Designing a minibinder against a Nitrincola WGR domain-containing protein

The target was a WGR domain-containing protein from Nitrincola, possibly a single domain of it: MLLRWQNDNQYFTIRVYRDLMGDLILTQSWGDCSSDDSEFTHTLLSSFEEAETIVAKWRLILLRRGFYEHPSDSE

The starting design was a helical minibinder of 91 residues: SRSERAARIAARGLRRQGSAEVAERLDSIHRAASRGLSPDEIREVMARTSRLESETLRRADRAREPRRGEAYHWANLVLWRIFLALQARLQ

Folding the sequences together gives this model.
Amino acid sequence: MLLRWQNDNQYFTIRVYRDLMGDLILTQSWGDCSSDDSEFTHTLLSSFEEAETIVAKWRLILLRRGFYEHPSDSE
Amino acid sequence: SRSERAARIAARGLRRQGSAEVAERLDSIHRAASRGLSPDEIREVMARTSRLESETLRRADRAREPRRGEAYHWANLVLWRIFLALQARLQ
Repeated sequence: MLLRWQNDNQYFTIRVYRDLMGDLILTQSWGDCSSDDSEFTHTLLSSFEEAETIVAKWRLILLRRGFYEHPSDSE
Repeated sequence: SRSERAARIAARGLRRQGSAEVAERLDSIHRAASRGLSPDEIREVMARTSRLESETLRRADRAREPRRGEAYHWANLVLWRIFLALQARLQ
């Protein structure tokens, strides 16, 4: 799972992957589109349902902050 | 161990896509973290790890093809676990 949002000058991403150790990891990353500096966090999840809850919360927050969500892209 | 296997798989994936310089940096950090270190040395390796963590995620986010980004993301996750293990050694 890869979700991407941006506004005029900032981006935000959420990745949800099962890692090579078998743990389900949610990775959030964000920063200025014009800067090489970025911040990120990793969160250990107990289920995909927990990921969906976090994603739903961030969709609302980001919408209210003026971000738009990119279409899913697997290419 | 599972951790060592994960690091080898991540480095191999980077090399297969032509990112040998990043793979070498990951291997160097993994070797350094595997040794006995003073607290100051642990902080130094943590800083190196954090910088490569940021770079690998940035490259994953900017990759044009998802499969190229996947190798960088796997490396980022391995580096994150190395960072956590180093942090735990300071506690």

The site comprised a set of target strands, carrying Arg15, Asp19, Asp23, Phe40 and His42, together with a loop bearing Leu20 and Met21 and a polar loop from Ser35 to Ser38. The binder met it with helices 1, 3 and 4. All structures and changes in binding described here were predicted, not measured. Each variant was built on and compared with the working design, the best obtained up to that point.

1. Mutating binder asparagine 76 to leucine, in helix 4, gave a variant that scored below the starting design. Asn76 had formed a hydrogen bond with target His42. Leucine is similar in size but has no polar group to make that bond, which probably explains the loss. The variant could not be placed reliably on the target, and Asn76 was retained.

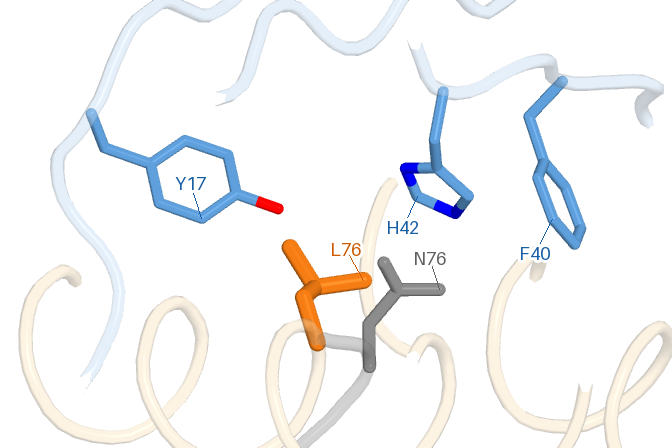
Binder asparagine 76 to leucine, with the old side chain in gray, the new one in orange, and target Tyr17, Phe40 and His42 in blue. Throughout, dashed lines are the polar contacts of just the one model drawn; the text goes by what most predictions agree on, which may be fewer bonds.

2. The next variant combined arginine 2 to leucine, glutamate 53 to phenylalanine and tryptophan 80 to asparagine, in binder helices 1, 3 and 4 respectively. It was disfavored by the calculation and discarded. Arg2 had rested against target Met21, Glu53 against target Phe40, and Trp80 against target Ile25 and His42. With no dependable model of the new complex, the loss could not be assigned to any one mutation.

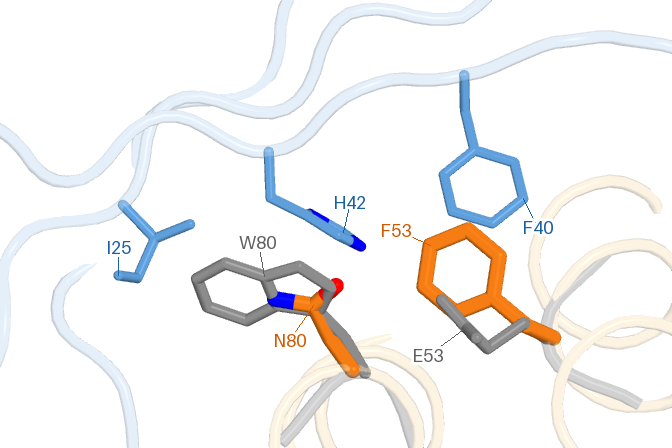
Tryptophan 80 to asparagine and glutamate 53 to phenylalanine, overlaid on the earlier pose beside target Ile25, Phe40 and His42.

3. Changing aspartate 61 to tyrosine, in helix 3, made the modelled interaction weaker. The aspartate had formed a salt bridge with target Arg15 and a hydrogen bond with target Ser29, while its backbone bonded to target Arg4. The tyrosine's contacts were uncertain, but a bulky, neutral ring would be expected to disrupt this polar network. Asp61 stayed.

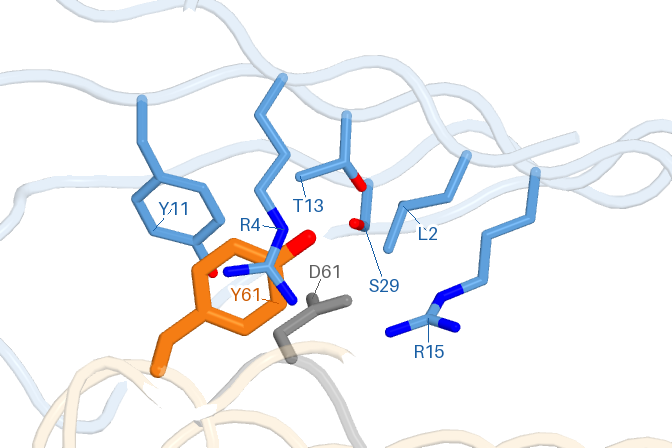
Aspartate 61 to tyrosine, overlaid on the earlier pose near target Arg4, Tyr11, Thr13, Arg15 and Ser29.

4. Alanine 60 to glutamine in helix 3 was combined with histidine 73 to isoleucine and arginine 81 to tyrosine in helix 4. The variant was inferior by the score and was dropped. The Ala60 backbone had bonded to target Arg15, and His73 had lain against target Arg15 and Tyr17. Arg81 had touched target Met21 and formed salt bridges with target Asp19 and Asp23. Losing that charge pairing was a plausible cause, although the mutations were not separated and no clear binding arrangement emerged.

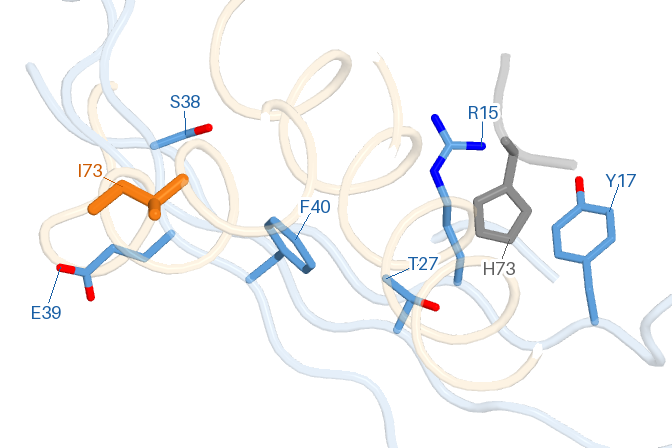
Histidine 73 to isoleucine, overlaid on the earlier pose near target Arg15, Tyr17 and Thr27.

5. Alanine 60 to arginine, made alone, scored below the working design and was not kept. The bond to target Arg15 came from the backbone, so a new side chain need not have removed it. Crowding or repulsion from Arg15 might have been responsible, but the model was too uncertain to show either.

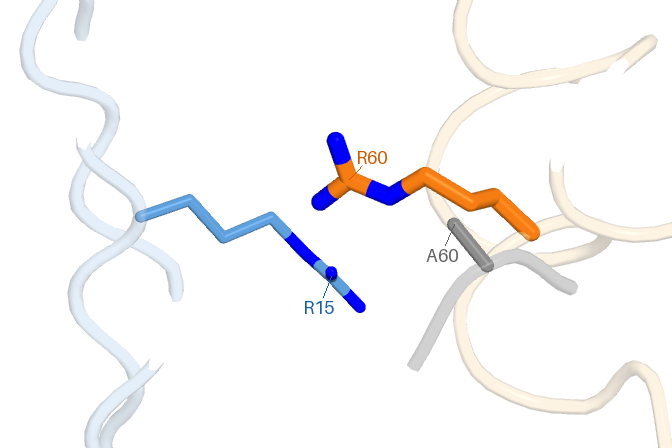
Alanine 60 to arginine, beside target Arg15.

6. Aspartate 61 to leucine was disfavored by the calculation, leaving the working design unchanged. Leucine can neither pair with target Arg15 nor offer a side-chain hydrogen bond to target Ser29, and the variant had no well-defined placement. Together with the tyrosine result, this suggested that the position suited a compact, negatively charged group.

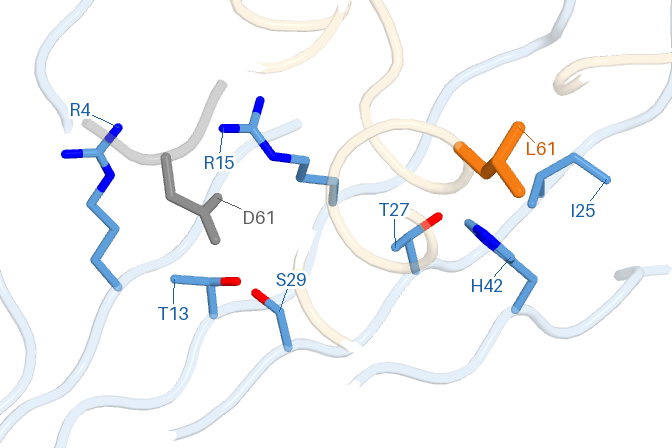
Aspartate 61 to leucine, overlaid on the earlier pose near target Arg4, Thr13, Arg15 and Ser29.

7. With alanine 60 to glutamate, the modelled interaction became weaker, and alanine was retained. An acid might have been expected to attract target Arg15, yet no trustworthy complex resulted. Since side chains of opposite charge both did worse than alanine, limited room was a simpler inference than electrostatics.

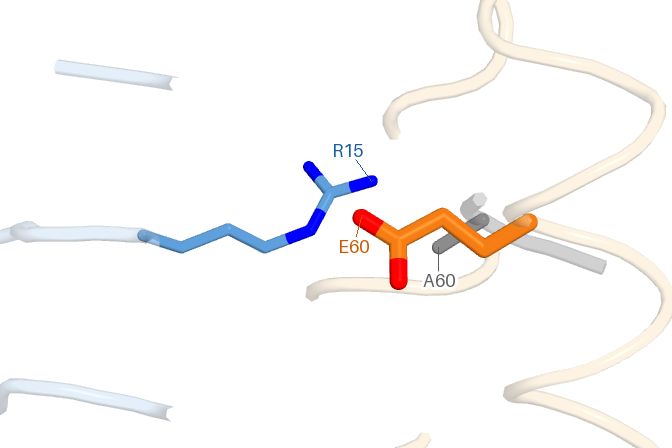
Alanine 60 to glutamate, overlaid on the earlier pose beside target Arg15.

8. Serine 3 to asparagine and alanine 6 to threonine in helix 1, with proline 66 to leucine in helix 4, scored below the working design and were set aside. Ser3 had only grazed target Met21, Ala6 had sat against target Leu20, and Pro66 had made no persistent contact. A branched threonine may have crowded Leu20, but the unreliable structure left the cause open.

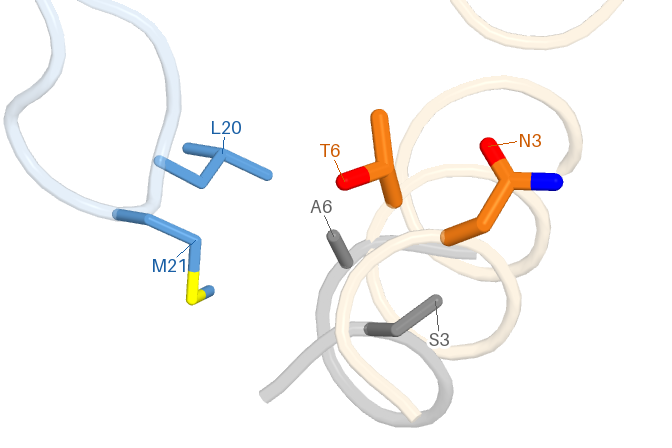
Alanine 6 to threonine and serine 3 to asparagine, beside target Leu20 and Met21.

9. Glutamate 53 to methionine, in helix 3, was superior by the score, and this variant became the working design. Both side chains lay against target Phe40, but flexible, nonpolar methionine probably suited the aromatic ring better than a carboxylate did. Elsewhere, binder Asp61 gained a hydrogen bond to target Thr13 and binder Leu77 reached target His42, while binder Trp74 lost contact with target Arg18.

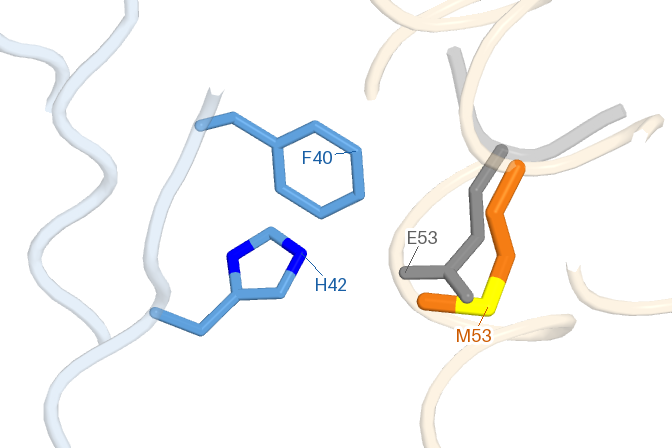
Glutamate 53 to methionine, beside target Phe40 and His42.

10. Tryptophan 74 to glutamine, in helix 4, made the modelled interaction much stronger and was carried forward. Tryptophan had leaned on target Leu20. Glutamine preserved that contact and added hydrogen bonds to the backbone of target Arg18 and Leu20, suggesting that its slender amide could satisfy main-chain groups that the indole could not. Binder Ala6 also met target Met21 and binder Leu77 met target Ile25, although the bond from Asp61 to target Thr13 disappeared.

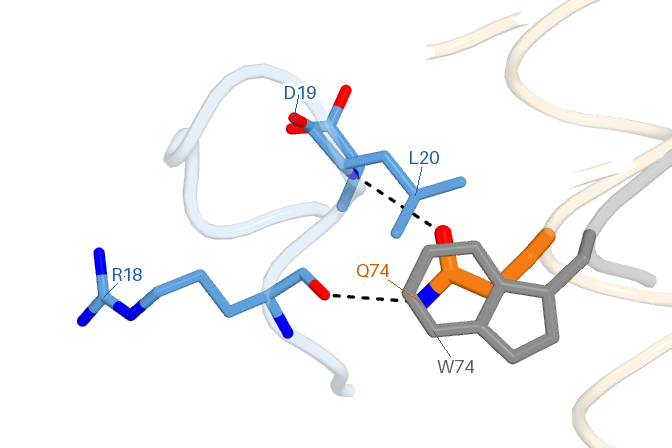
Tryptophan 74 to glutamine, beside target Arg18, Asp19 and Leu20.

11. Serine 34 to asparagine, arginine 58 to glutamine and tryptophan 80 to arginine, in helices 2, 3 and 4, together scored above the working design, and all were adopted. Position 34 had no lasting target contact before or after. Gln58 kept the hydrogen bond to the backbone of target Asp36 and added one to target Ser38, while Arg80 lay against target His42 as tryptophan had. Binder Asp61 gained contact with target Tyr11 and recovered its bond to target Thr13. In exchange, Gln74 lost its bond to the target Leu20 backbone, and Leu77 parted from target His42. The added polar contacts may have helped, but no single mutation could be credited.

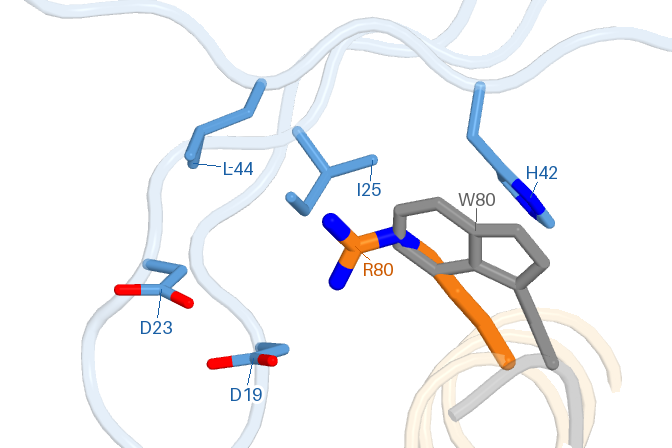
Tryptophan 80 to arginine, near target Asp19, Asp23, Ile25, His42 and Leu44.

12. Alanine 6 to glutamate and isoleucine 9 to valine in helix 1, with arginine 81 to phenylalanine in helix 4, were strongly disfavored by the calculation and discarded. Ala6 and Ile9 had both contacted target Leu20, and Arg81 had paired with target Asp19 and Asp23. The variant thus put charge at a nonpolar contact and removed it from an acidic patch. Either could have hurt, and no credible complex was available to distinguish them.

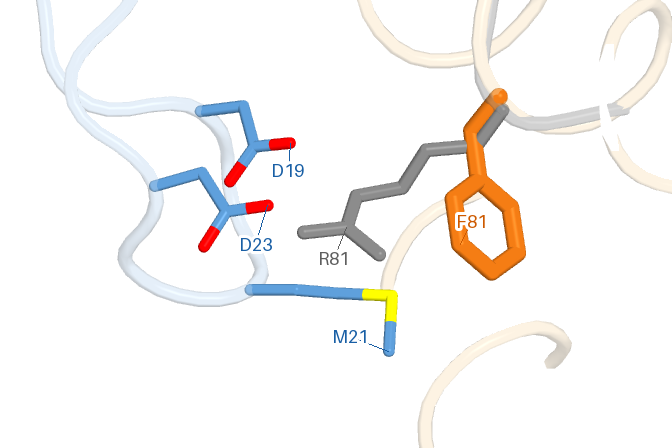
Arginine 81 to phenylalanine, overlaid on the earlier pose beside target Asp19, Met21 and Asp23.

13. Leucine 77 to tyrosine, in helix 4, scored far below the working design, so leucine stayed. It had fitted against target Asp19 and Ile25. The larger, more rigid tyrosine probably could not occupy the same space, though the variant's position on the target was unresolved.

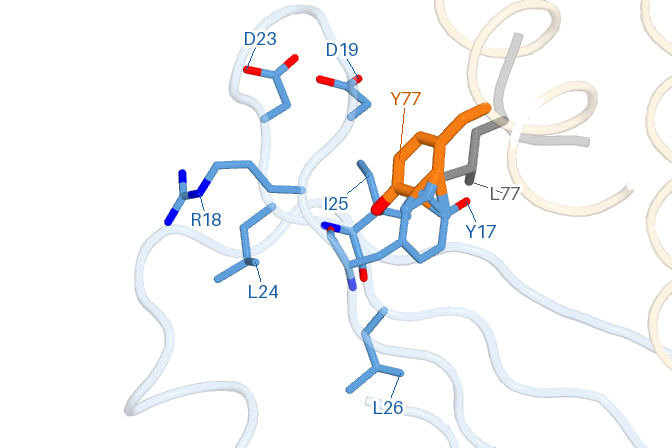
Leucine 77 to tyrosine, near target Tyr17, Asp19, Asp23 and Ile25.

14. Histidine 73 to asparagine, in helix 4, was markedly inferior by the score and was rejected. The histidine had contacted target Arg15, Tyr17 and Thr27 and formed a hydrogen bond with Thr27. The shorter asparagine reached only Tyr17. Binder Ser54 gained contact with target Phe40, but Asp61 lost target Tyr11 and Thr13, and binder Arg62 lost its bond to the target Ser35 backbone. The ring therefore appeared to help seat helix 3 as well.

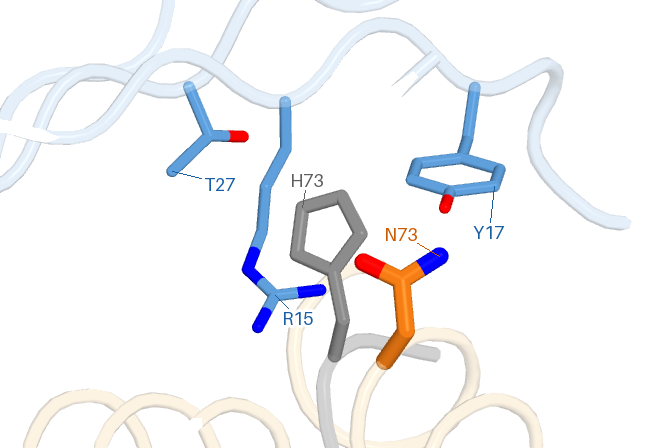
Histidine 73 to asparagine, beside target Arg15, Tyr17 and Thr27.

15. With methionine 53 to tyrosine, the modelled interaction became much weaker, and methionine was retained. Tyrosine still touched target Phe40 and added packing and a hydrogen bond with target His42. Binder Gln58 and Leu77 also gained contacts, with target Asp36 and His42 respectively. However, binder Leu57 came away from target Thr27 and Ser29, and Asp61 lost its bond to target Thr13. The ring may have levered helix 3 off the strands, at a cost exceeding its local gains.

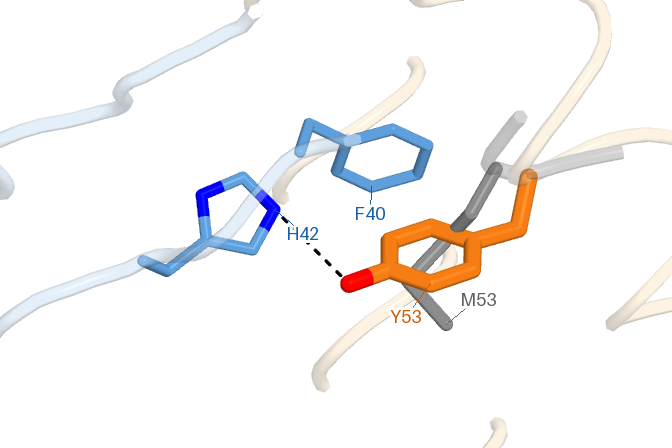
Methionine 53 to tyrosine, beside target Phe40 and His42.

16. Methionine 53 to glutamate in helix 3, with glycine 69 to alanine and glutamine 74 to arginine in helix 4, scored far below the working design and was dropped. Met53 had covered target Phe40, Gln74 had bonded to the target Arg18 backbone and touched target Leu20, and Gly69 had made no regular contact. Removing two previously favorable residues was the likely cause, although the new contacts could not be established.

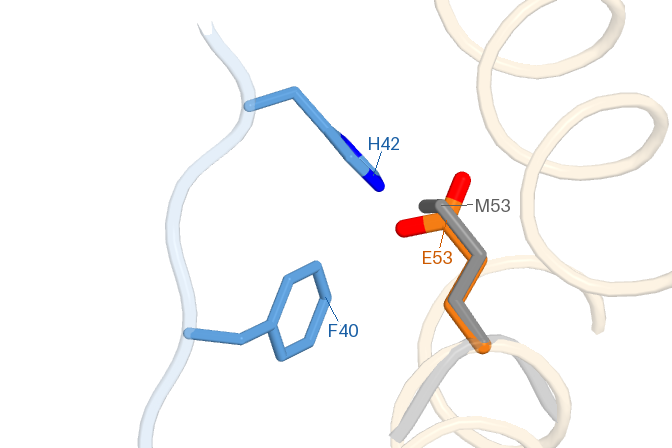
Methionine 53 to glutamate, overlaid on the earlier pose beside target Phe40 and His42.

The best design was variant 11, which scored far above the start and had a confidently predicted interface. It carried Asn34, Met53, Gln58, Gln74 and Arg80: SRSERAARIAARGLRRQGSAEVAERLDSIHRAANRGLSPDEIREVMARTSRLMSETLQRADRAREPRRGEAYHQANLVLRRIFLALQARLQ

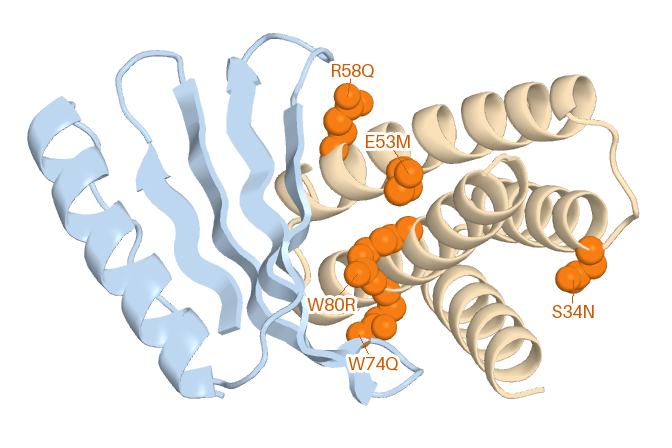
The final complex, with the target in pale blue, the binder in pale orange, and side chains that differ from the start as orange spheres.

Along binder helix 3, the predictions favored flexible, nonpolar Met53 against target Phe40, a small Ala60 beside target Arg15, and an acidic Asp61 engaging target Arg15, Thr13 and Ser29. Along helix 4, they favored the His73 ring on the strands, the Gln74 amide at the target Arg18 backbone, a polar Asn76 at target His42, and an aliphatic Leu77 at target Ile25.

The best model also placed binder Ala6 and Ile9 against target Leu20, Leu57 on the strands, Gln58 at the polar loop, and Arg81 by target Asp19 and Asp23, although none of these was tested alone. The calculation disfavored long side chains at binder position 60, tyrosine at 53 or 77, a shorter residue at 73, and hydrophobic replacements at 61 or 76.